# Shaping a minibinder against sarcosine oxidase subunit gamma

A phenylalanine on a helix, with a leucine and several charged residues nearby, marked this site on the gamma subunit of sarcosine oxidase from Gammaproteobacteria. The site also included a short strand and the loop following it.

Target sequence: MSDLNVMTPAEIAATKAAVMDQVPGPEIQGQSPLHHADLETLAKQGPKAGGVHLREHKLLGHLTLRCNPDNADQLAAVERVLGVGLPLQPLTSVEKGDYSIRWMSPDEWLILVPGLEAFEVESKFRDEMGGHYSLVNSSGGSTVLELSGDNVVELLKKCIPVDLHAAQFPVGKVVSTVFSKSTAIVRRTGEKRFELIIRRSFADYIWLWLQDASREFGLVIEA

Starting binder, 65 residues: GITEMYEYPAEDDERKYMIYDDDENQWFYLLMRKVDKEVLKFLFPAERLEDGRFAVDFENWKQLN

This is the structural model for those sequences.
Amino acid sequence: MSDLNVMTPAEIAATKAAVMDQVPGPEIQGQSPLHHADLETLAKQGPKAGGVHLREHKLLGHLTLRCNPDNADQLAAVERVLGVGLPLQPLTSVEKGDYSIRWMSPDEWLILVPGLEAFEVESKFRDEMGGHYSLVNSSGGSTVLELSGDNVVELLKKCIPVDLHAAQFPVGKVVSTVFSKSTAIVRRTGEKRFELIIRRSFADYIWLWLQDASREFGLVIEA
Amino acid sequence: GITEMYEYPAEDDERKYMIYDDDENQWFYLLMRKVDKEVLKFLFPAERLEDGRFAVDFENWKQLN
């Protein structure tokens, strides 16, 4: 059987139809960590009002960039690739269109892009960045939960040992923290809106926790 | 919009996805290939089989860029 990796588009098209030999494996990102929860069905059939709203932002590209924040050429290159520069202040984030960048440490940022743009973004980084840097695509190892609503701060106080008062946790602030018996990257995106980036291995635990902890407030799933 | 996305093994200059568009109720095989400074994108209709493999229609392709 021809290896489709080495065929031109015209050669591939001439192969009228074929069964792909491989089944996508569990290590290959094919479904969100919460696919089995069927959030679309829960959104359609569940309550439409409640104190906590949850939406999964699935199938995003998760790119970890390490570079030198004192290298002006690297900083300029990031701005050319993403249309926005790296946030240099600790624990801050920026957004431009569908892209967002979180400061993780003095030389590390987490970049989220639409999943189908990830390869093109990676390619642009490789074309534009000089010097010593790294870009790791960790898509599929995590997913993003957006939590919002009148009771979202009350909910998060049950599991996050971080001061969630707006003066201490303003919009745009991002922290990596303990989340109950797991971890999450938590970012405030509005007065009553937060983003949780959670690892695939803990997604079921966090999902069950959120359902239980939000019971007194009412949980609304959004598609 | 796209609600499922699987990835097949590929060389460093390519990405190979199987994606599902729930509005169209249709699977697509998406091939991305880096050529010089561009990423070319080719879309092929596909169908999921009972054993989890996909049958891809390589004749009715479309280039997205």
């Amino acid at each position: 059987m021809s290896d489709l990796n080495v065929m031109t588009p015209a050669e591939i098209a001439a192969t009228k139809a074929a069964v792909m030999d491989q089944v996508p494996g569990p290590e290959i990102q094919g479904q969100s960590p919460l696919h089995h929860a069927d959030l679309e069905t829960l959104a359609k059939q569940g309550p439409k009002a409640g104190g906590v709203h949850l939406r999964e932002h699935k199938l995003l590209g998760h790119l970890t960039l390490r570079c030198n924040p004192d290298n002006a050429d690297q900083l300029a290159a990031v701005e050319r690739v993403l249309g926005v520069g790296l946030p240099l202040q600790p624990l801050t984030s920026v957004e431009k269109g569908d892209y967002s960048i979180r400061w993780m440490s003095p030389d590390e940022w987490l970049i989220l892009v639409p999943g189908l743009e990830a390869f093109e973004v990676e390619s642009k980084f490789r074309d534009e960045m000089g010097g010593h840097y790294s870009l790791v695509n960790s898509s599929g190892g995590s997913t993003v939960l957006e939590l919002s609503g009148d009771n979202v701060v009350e909910l998060l106080k049950k599991c996050i040992p971080v001061d969630l008062h707006a003066a201490q946790f303003p919009v745009g602030k991002v922290v990596s923290t303990v989340f109950s018996k797991s971890t999450a990257i938590v970012r405030r995106t509005g007065e009553k809106r937060f983003e949780l980036i959670i690892r695939r291995s803990f997604a079921d635990y966090i999902w069950l926790w959120l359902q239980d902890a939000s019971r007194e407030f009412g949980l609304v799933i959004e598609a | 919009g796209i609600t499922e996305m699987y990835e097949y093994p590929a060389e460093d200059d390519e990405r190979k996805y199987m994606i599902y568009d729930d509005d169209e109720n249709q699977w697509f095989y998406l091939l991305m290939r880096k050529v010089d400074k561009e990423v070319l994108k080719f879309l092929f209709p596909a169908e999921r089989l009972e054993d989890g493999r996909f049958a891809v229609d390589f004749e009715n392709w479309k280039q997205l860029n």

All structures and outcomes were computed, and none was measured. Each mutant was built on, and compared with, the best design so far, called the incumbent.

## 1. Positions 29 and 56

Applied to the starting binder, tyrosine 29 to phenylalanine with valine 56 to isoleucine was predicted to benefit binding. Position 29 lost its contact with target Met20, while Ile56 kept both the packing on Met20 and the backbone hydrogen bond to target Ala18. Binder Met5 switched its backbone bond from target Gly30 to Gln31. Neither mutation could be credited alone, and both were carried forward.

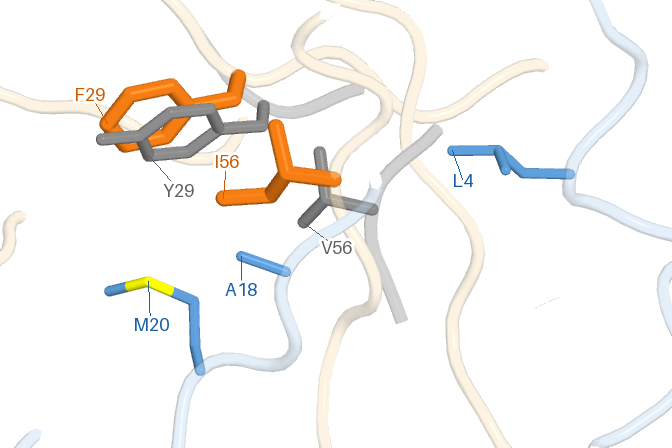
Tyrosine 29 to phenylalanine and valine 56 to isoleucine, with old side chains gray, new ones orange, and target Leu4, Ala18 and Met20 blue. Here and below, any dashes link polar atoms that lie close in one sampled model; the description keeps to bonds found in a majority of the models.

## 2. Position 47

Next came glutamate 47 to valine, which hurt predicted binding. Neither side chain touched the target steadily, so local contacts offered no explanation. Elsewhere, binder Met5 slipped back from target Gln31 to Gly30.

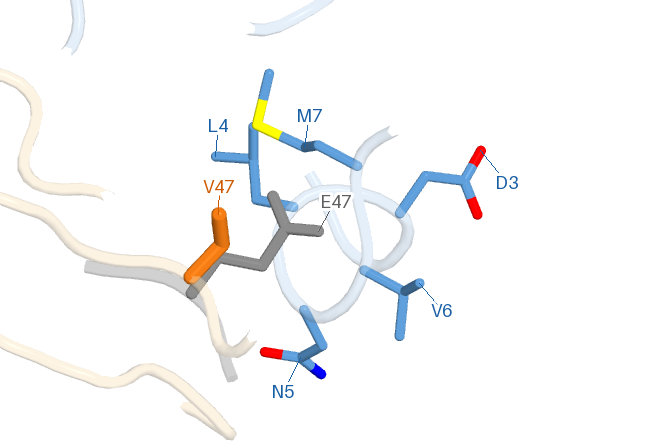
Glutamate 47 to valine, with target residues Asp3 through Met7.

## 3. Positions 2 and 8

Changing isoleucine 2 to phenylalanine and tyrosine 8 to phenylalanine lowered predicted affinity. Phe2 settled against target Leu116, and position 8 kept target Met20 while trading Ile28 for Gln22 and Pro24. The new packing perhaps failed to offset binder Met5 again leaving target Gln31.

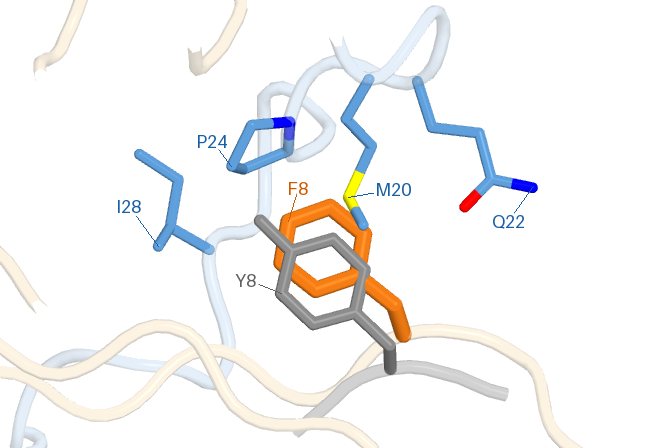
Tyrosine 8 to phenylalanine, with target Met20, Gln22, Pro24 and Ile28.

## 4. Positions 3 and 59

Threonine 3 to isoleucine with glutamate 59 to glutamine was predicted to be detrimental. Position 3 exchanged a backbone hydrogen bond to target Lys58 for simple packing, while position 59 stayed against target Lys16. The lost bond may have mattered, although the mutations were not separated.

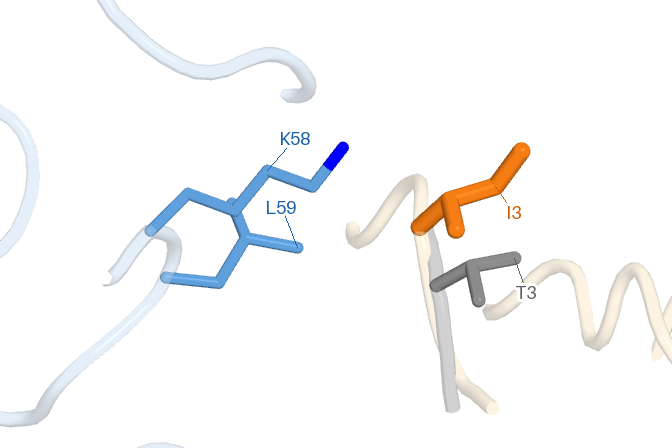
Threonine 3 to isoleucine, with target Lys58 and Leu59.

## 5. Positions 41 and 55

Consider lysine 41 to arginine with alanine 55 to isoleucine, a pair that hurt modelled binding. Arg41 kept the salt bridge to target Glu120 and bonded to the target's Leu116 backbone, but no longer packed on Glu120. Ile55, like the alanine, only grazed the target strand. Binder Met5 also lost target Gln31.

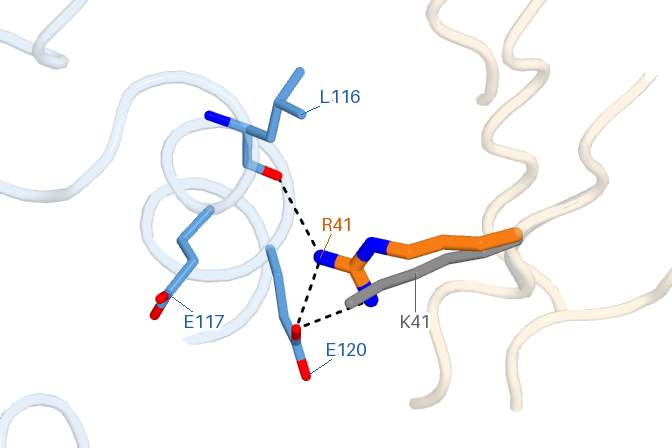
Lysine 41 to arginine, with target Leu116, Glu117 and Glu120.

## 6. Positions 15 and 58

Arginine 15 to tryptophan with phenylalanine 58 to aspartate sharply lowered predicted affinity, leaving no reliable binding arrangement. Arg15 had rested on target Phe119 and formed a salt bridge with Glu122, which tryptophan cannot do. Phe58 had covered target Ala18, a nonpolar contact poorly suited to aspartate. Either mutation could have been responsible.

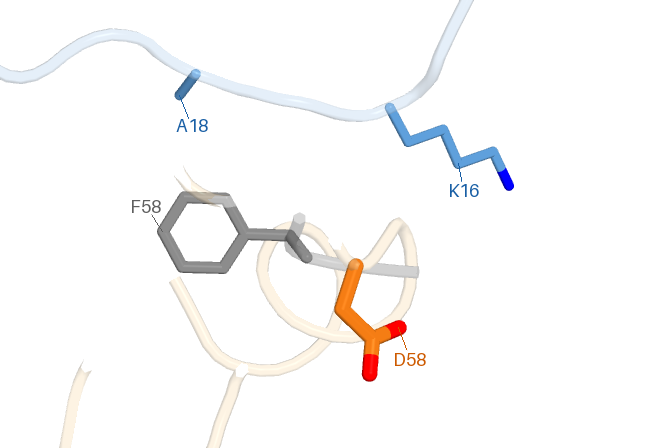
Phenylalanine 58 to aspartate, laid onto the earlier design's pose, with target Lys16 and Ala18.

## 7. Position 54

Phenylalanine 54 to tyrosine was predicted to weaken binding. The backbone bond to target Met20 survived, but the ring's packing on target Pro24 disappeared. The added hydroxyl may have fitted poorly there.

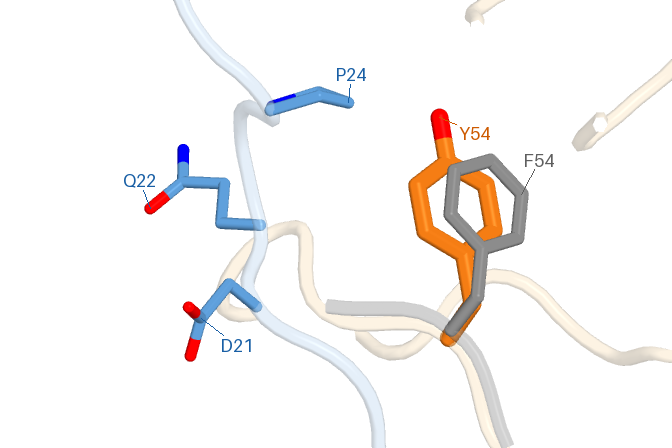
Phenylalanine 54 to tyrosine, with target Asp21, Gln22 and Pro24.

## 8. Position 53

Take arginine 53 to phenylalanine, which badly hurt predicted binding. Arginine had lain across target Val19, Asp21 and Val23, whereas phenylalanine reached only Val23 and the binder shifted. A long, flexible chain with a positive tip plausibly suited two valines and an aspartate better than a rigid ring did.

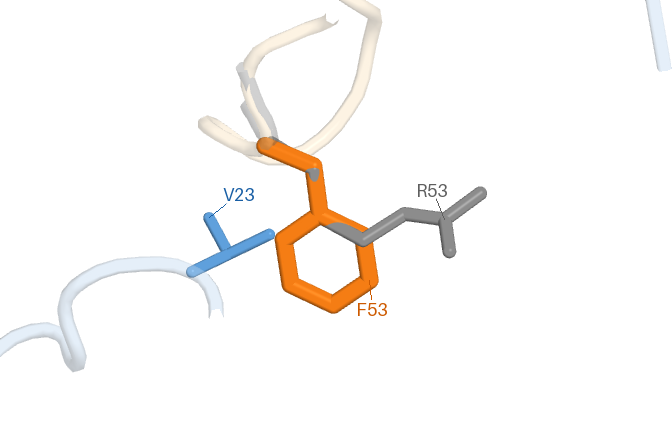
Arginine 53 to phenylalanine, with the old binder laid onto the new pose beside target Val23.

## 9. Position 14

Glutamate 14 to arginine lowered computed affinity. Glutamate had only brushed target Phe119, while arginine bonded to the backbone of target Asn5. However, the binder moved, parting its Phe54 from target Pro24 and its Met5 from target Gln31. The new bond apparently did not repay those losses.

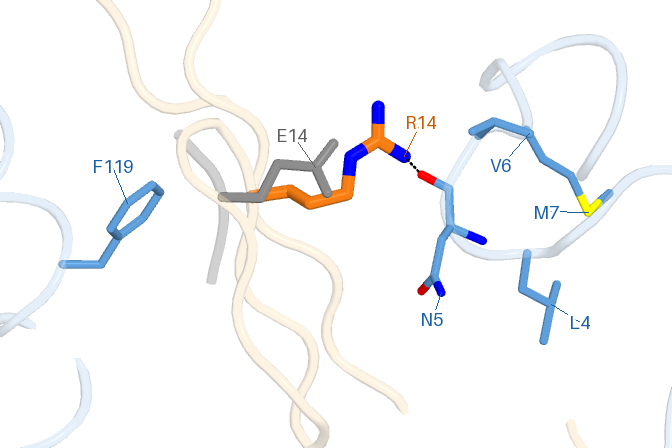
Glutamate 14 to arginine, with target Leu4 through Met7 and Phe119.

## 10. Positions 3 and 53

Threonine 3 to phenylalanine with arginine 53 to methionine was predicted to be strongly detrimental. The binder shifted, and position 3 gave up its bond to target Lys58 to pack on His35 and Glu40. Met53, flexible but uncharged, lost arginine's packing and merely skimmed target Met20 through Gln22. Both changes may have contributed.

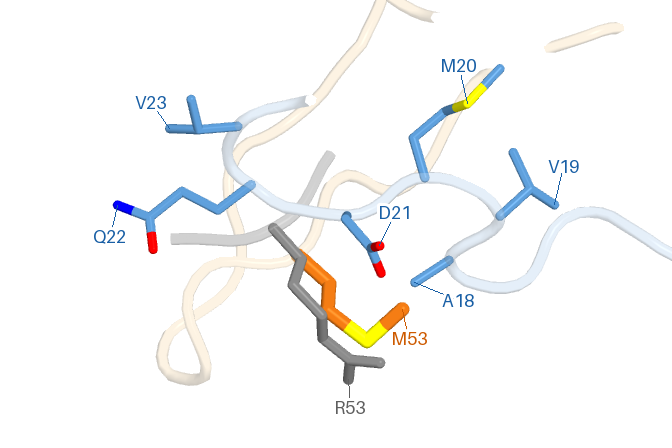
Arginine 53 to methionine, with target Ala18 through Val23.

## 11. Positions 45 and 56

Now take proline 45 to tyrosine with isoleucine 56 to glycine, which severely hurt predicted binding and left no dependable placement. Pro45 had made no lasting target contact, but Ile56 had paired with target Ala18 and packed on Met20. Glycine lacks a side chain and tends to destabilize strands, a plausible cause, though replacing proline could also have disturbed the fold.

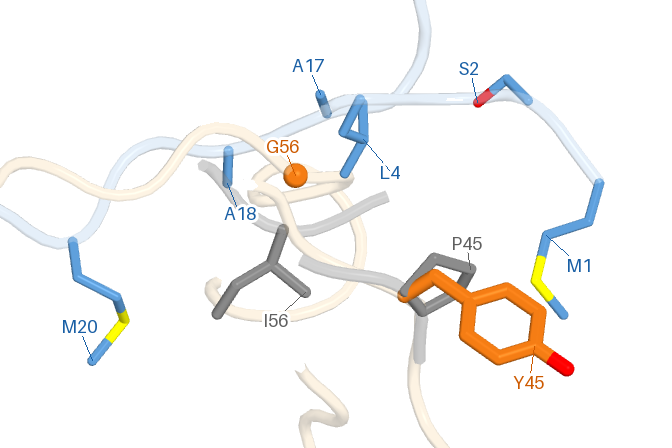
Proline 45 to tyrosine and isoleucine 56 to glycine, laid onto the earlier design's pose, with target residues including Ala18 and Met20.

## 12. Position 59

Glutamate 59 to aspartate raised predicted affinity. Glutamate had packed on target Lys16, whereas the shorter aspartate made no consistent contact, so the contacts did not explain the gain. This mutant became the incumbent.

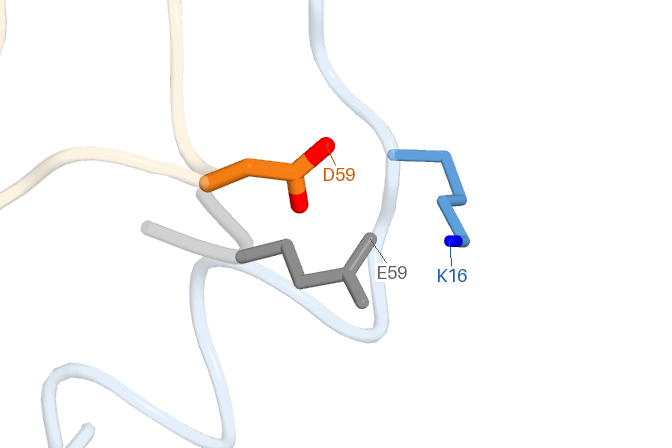
Glutamate 59 to aspartate, with target Lys16.

## 13. Position 58

Phenylalanine 58 to leucine was predicted to benefit binding. Phenylalanine had packed on target Ile12 and Ala18. Leucine packed on target Ile12, Thr15, Lys16 and Ala17, and formed a backbone hydrogen bond with Lys16. Binder Phe29 also reached target Met20. A smaller side chain that remained nonpolar probably let the backbones settle together, and Leu58 was kept.

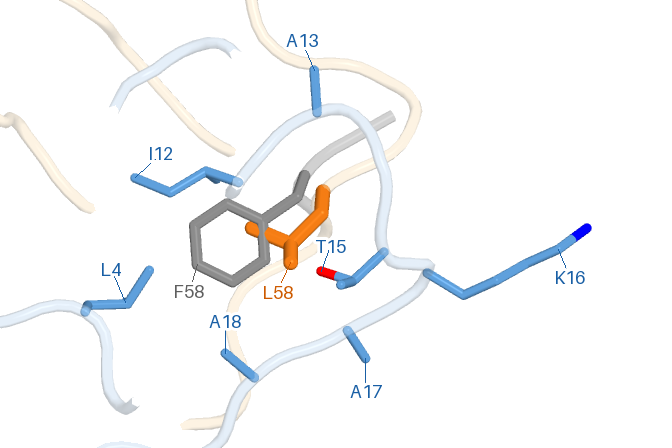
Phenylalanine 58 to leucine, with target residues including Ile12, Thr15, Lys16 and Ala17.

## 14. Position 56

Consider isoleucine 56 to valine, a reversion that left predicted binding about the same. Valine preserved the bond to target Ala18 and the packing on Met20, and also touched target Leu4. Either beta-branched residue seemed to suit this strand, and the incumbent retained Ile56.

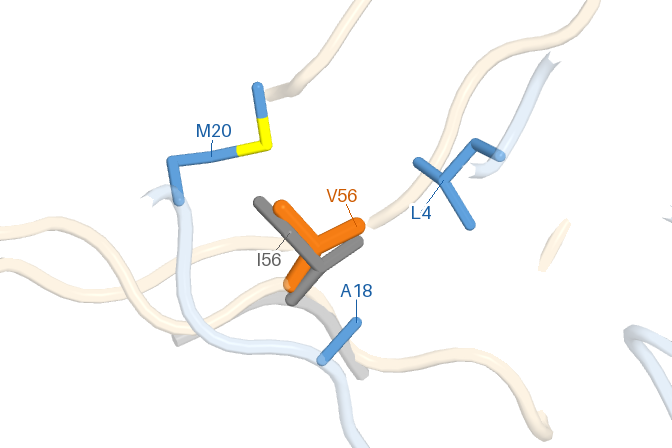
Isoleucine 56 to valine, with target Leu4, Ala18 and Met20.

## 15. Positions 11 and 34

Glutamate 11 to serine with lysine 34 to arginine raised predicted affinity. Position 11 had no regular target contact in either form. Arg34 retained lysine's contacts with target Phe119, Ser123 and Asp127, apart from a bond to the Ser123 backbone, and added packing on target Arg126 despite their like charges. Binder Asp12 gained a backbone hydrogen bond to Arg126, and Asp13 a salt bridge, perhaps offsetting the repulsion. Both mutations were carried forward, with their separate effects unknown.

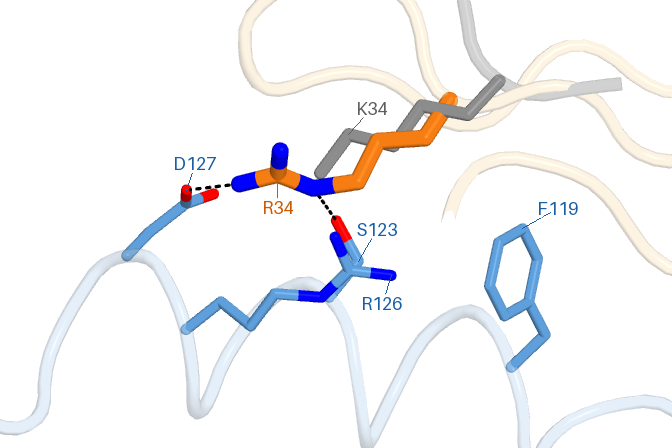
Lysine 34 to arginine, with target Phe119, Ser123, Arg126 and Asp127.

## 16. Position 53

Arginine 53 to tryptophan was predicted to be highly detrimental. Tryptophan packed on target Met20, abandoning Val19, Asp21 and Val23, and binder Glu7 lost its hydrogen bond to target Gln31. Like phenylalanine and methionine, it lacked the combination of reach and charge that this surface seemed to favor.

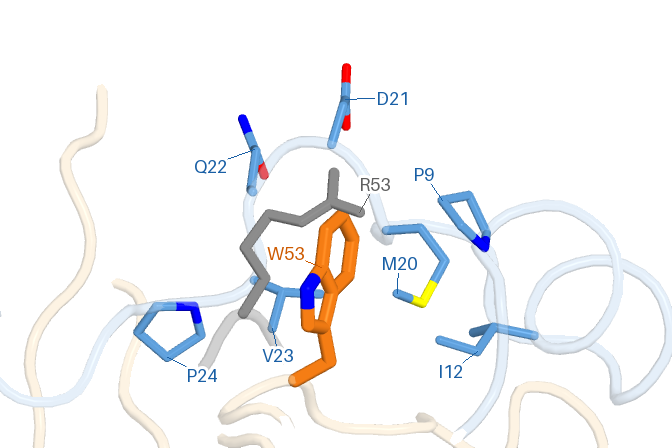
Arginine 53 to tryptophan, with target residues including Met20 through Pro24.

## 17. Positions 7 and 55

Take glutamate 7 to glutamine with alanine 55 to leucine, a pair that scarcely changed predicted binding. Gln7 kept the hydrogen bond to target Gln31, which evidently needed no charge. Leu55 packed on target Ala17, where alanine had only grazed Ala18 and Val19. The incumbent stayed.

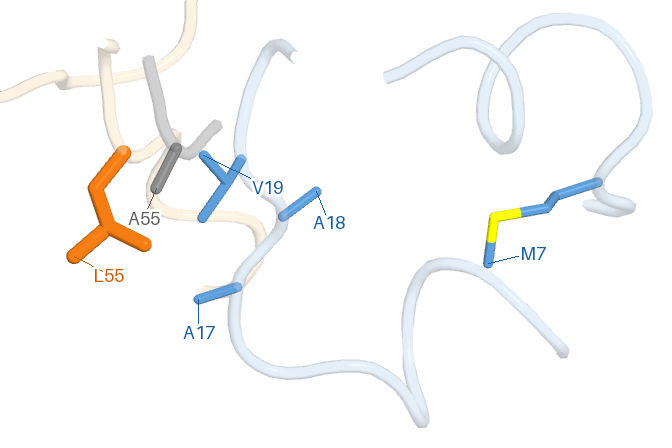
Alanine 55 to leucine, with target Met7, Ala17, Ala18 and Val19.

## What this target wanted

The best design was mutant 15, which carried Ser11, Phe29, Arg34, Ile56, Leu58 and Asp59. Its interface was modelled with confidence, and it was predicted to bind far better than the starting binder.

Final binder: GITEMYEYPASDDERKYMIYDDDENQWFFLLMRRVDKEVLKFLFPAERLEDGRFAIDLDNWKQLN

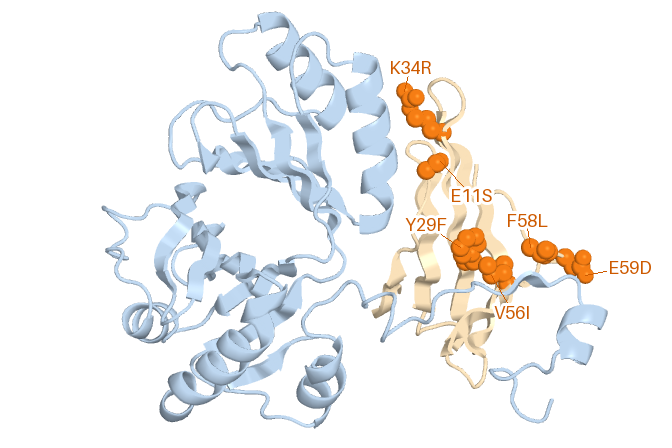
The final complex, with the target pale blue, the binder pale orange, and side chains that differ from the start as orange spheres.

The predictions favored backbone pairing of binder positions 54, 56 and 58 with target Met20, Ala18 and Lys16. The preferred side chains were nonpolar: phenylalanine at 54, isoleucine or valine at 56, and leucine at 58. Beside them, binder Arg53 spanned target Val19, Asp21 and Val23. Binder Met5 paired with target Gln31, a bond many weaker mutants lost.

On the target's helical face, the favored design covered Leu116 and Phe119 with nonpolar residues such as binder Leu30 and Met32. Around these, binder Arg15, Arg34, Lys41 and Asp13 formed salt bridges with target Glu122, Asp127, Glu120 and Arg126, respectively.

The predictions argued against uncharged replacements for binder Arg53, tyrosine at 54, arginine at 14 and valine at 47. Glycine at 56, aspartate at 58, tryptophan at 15 and larger nonpolar residues at 3 also looked best avoided, although each was tested only alongside another mutation.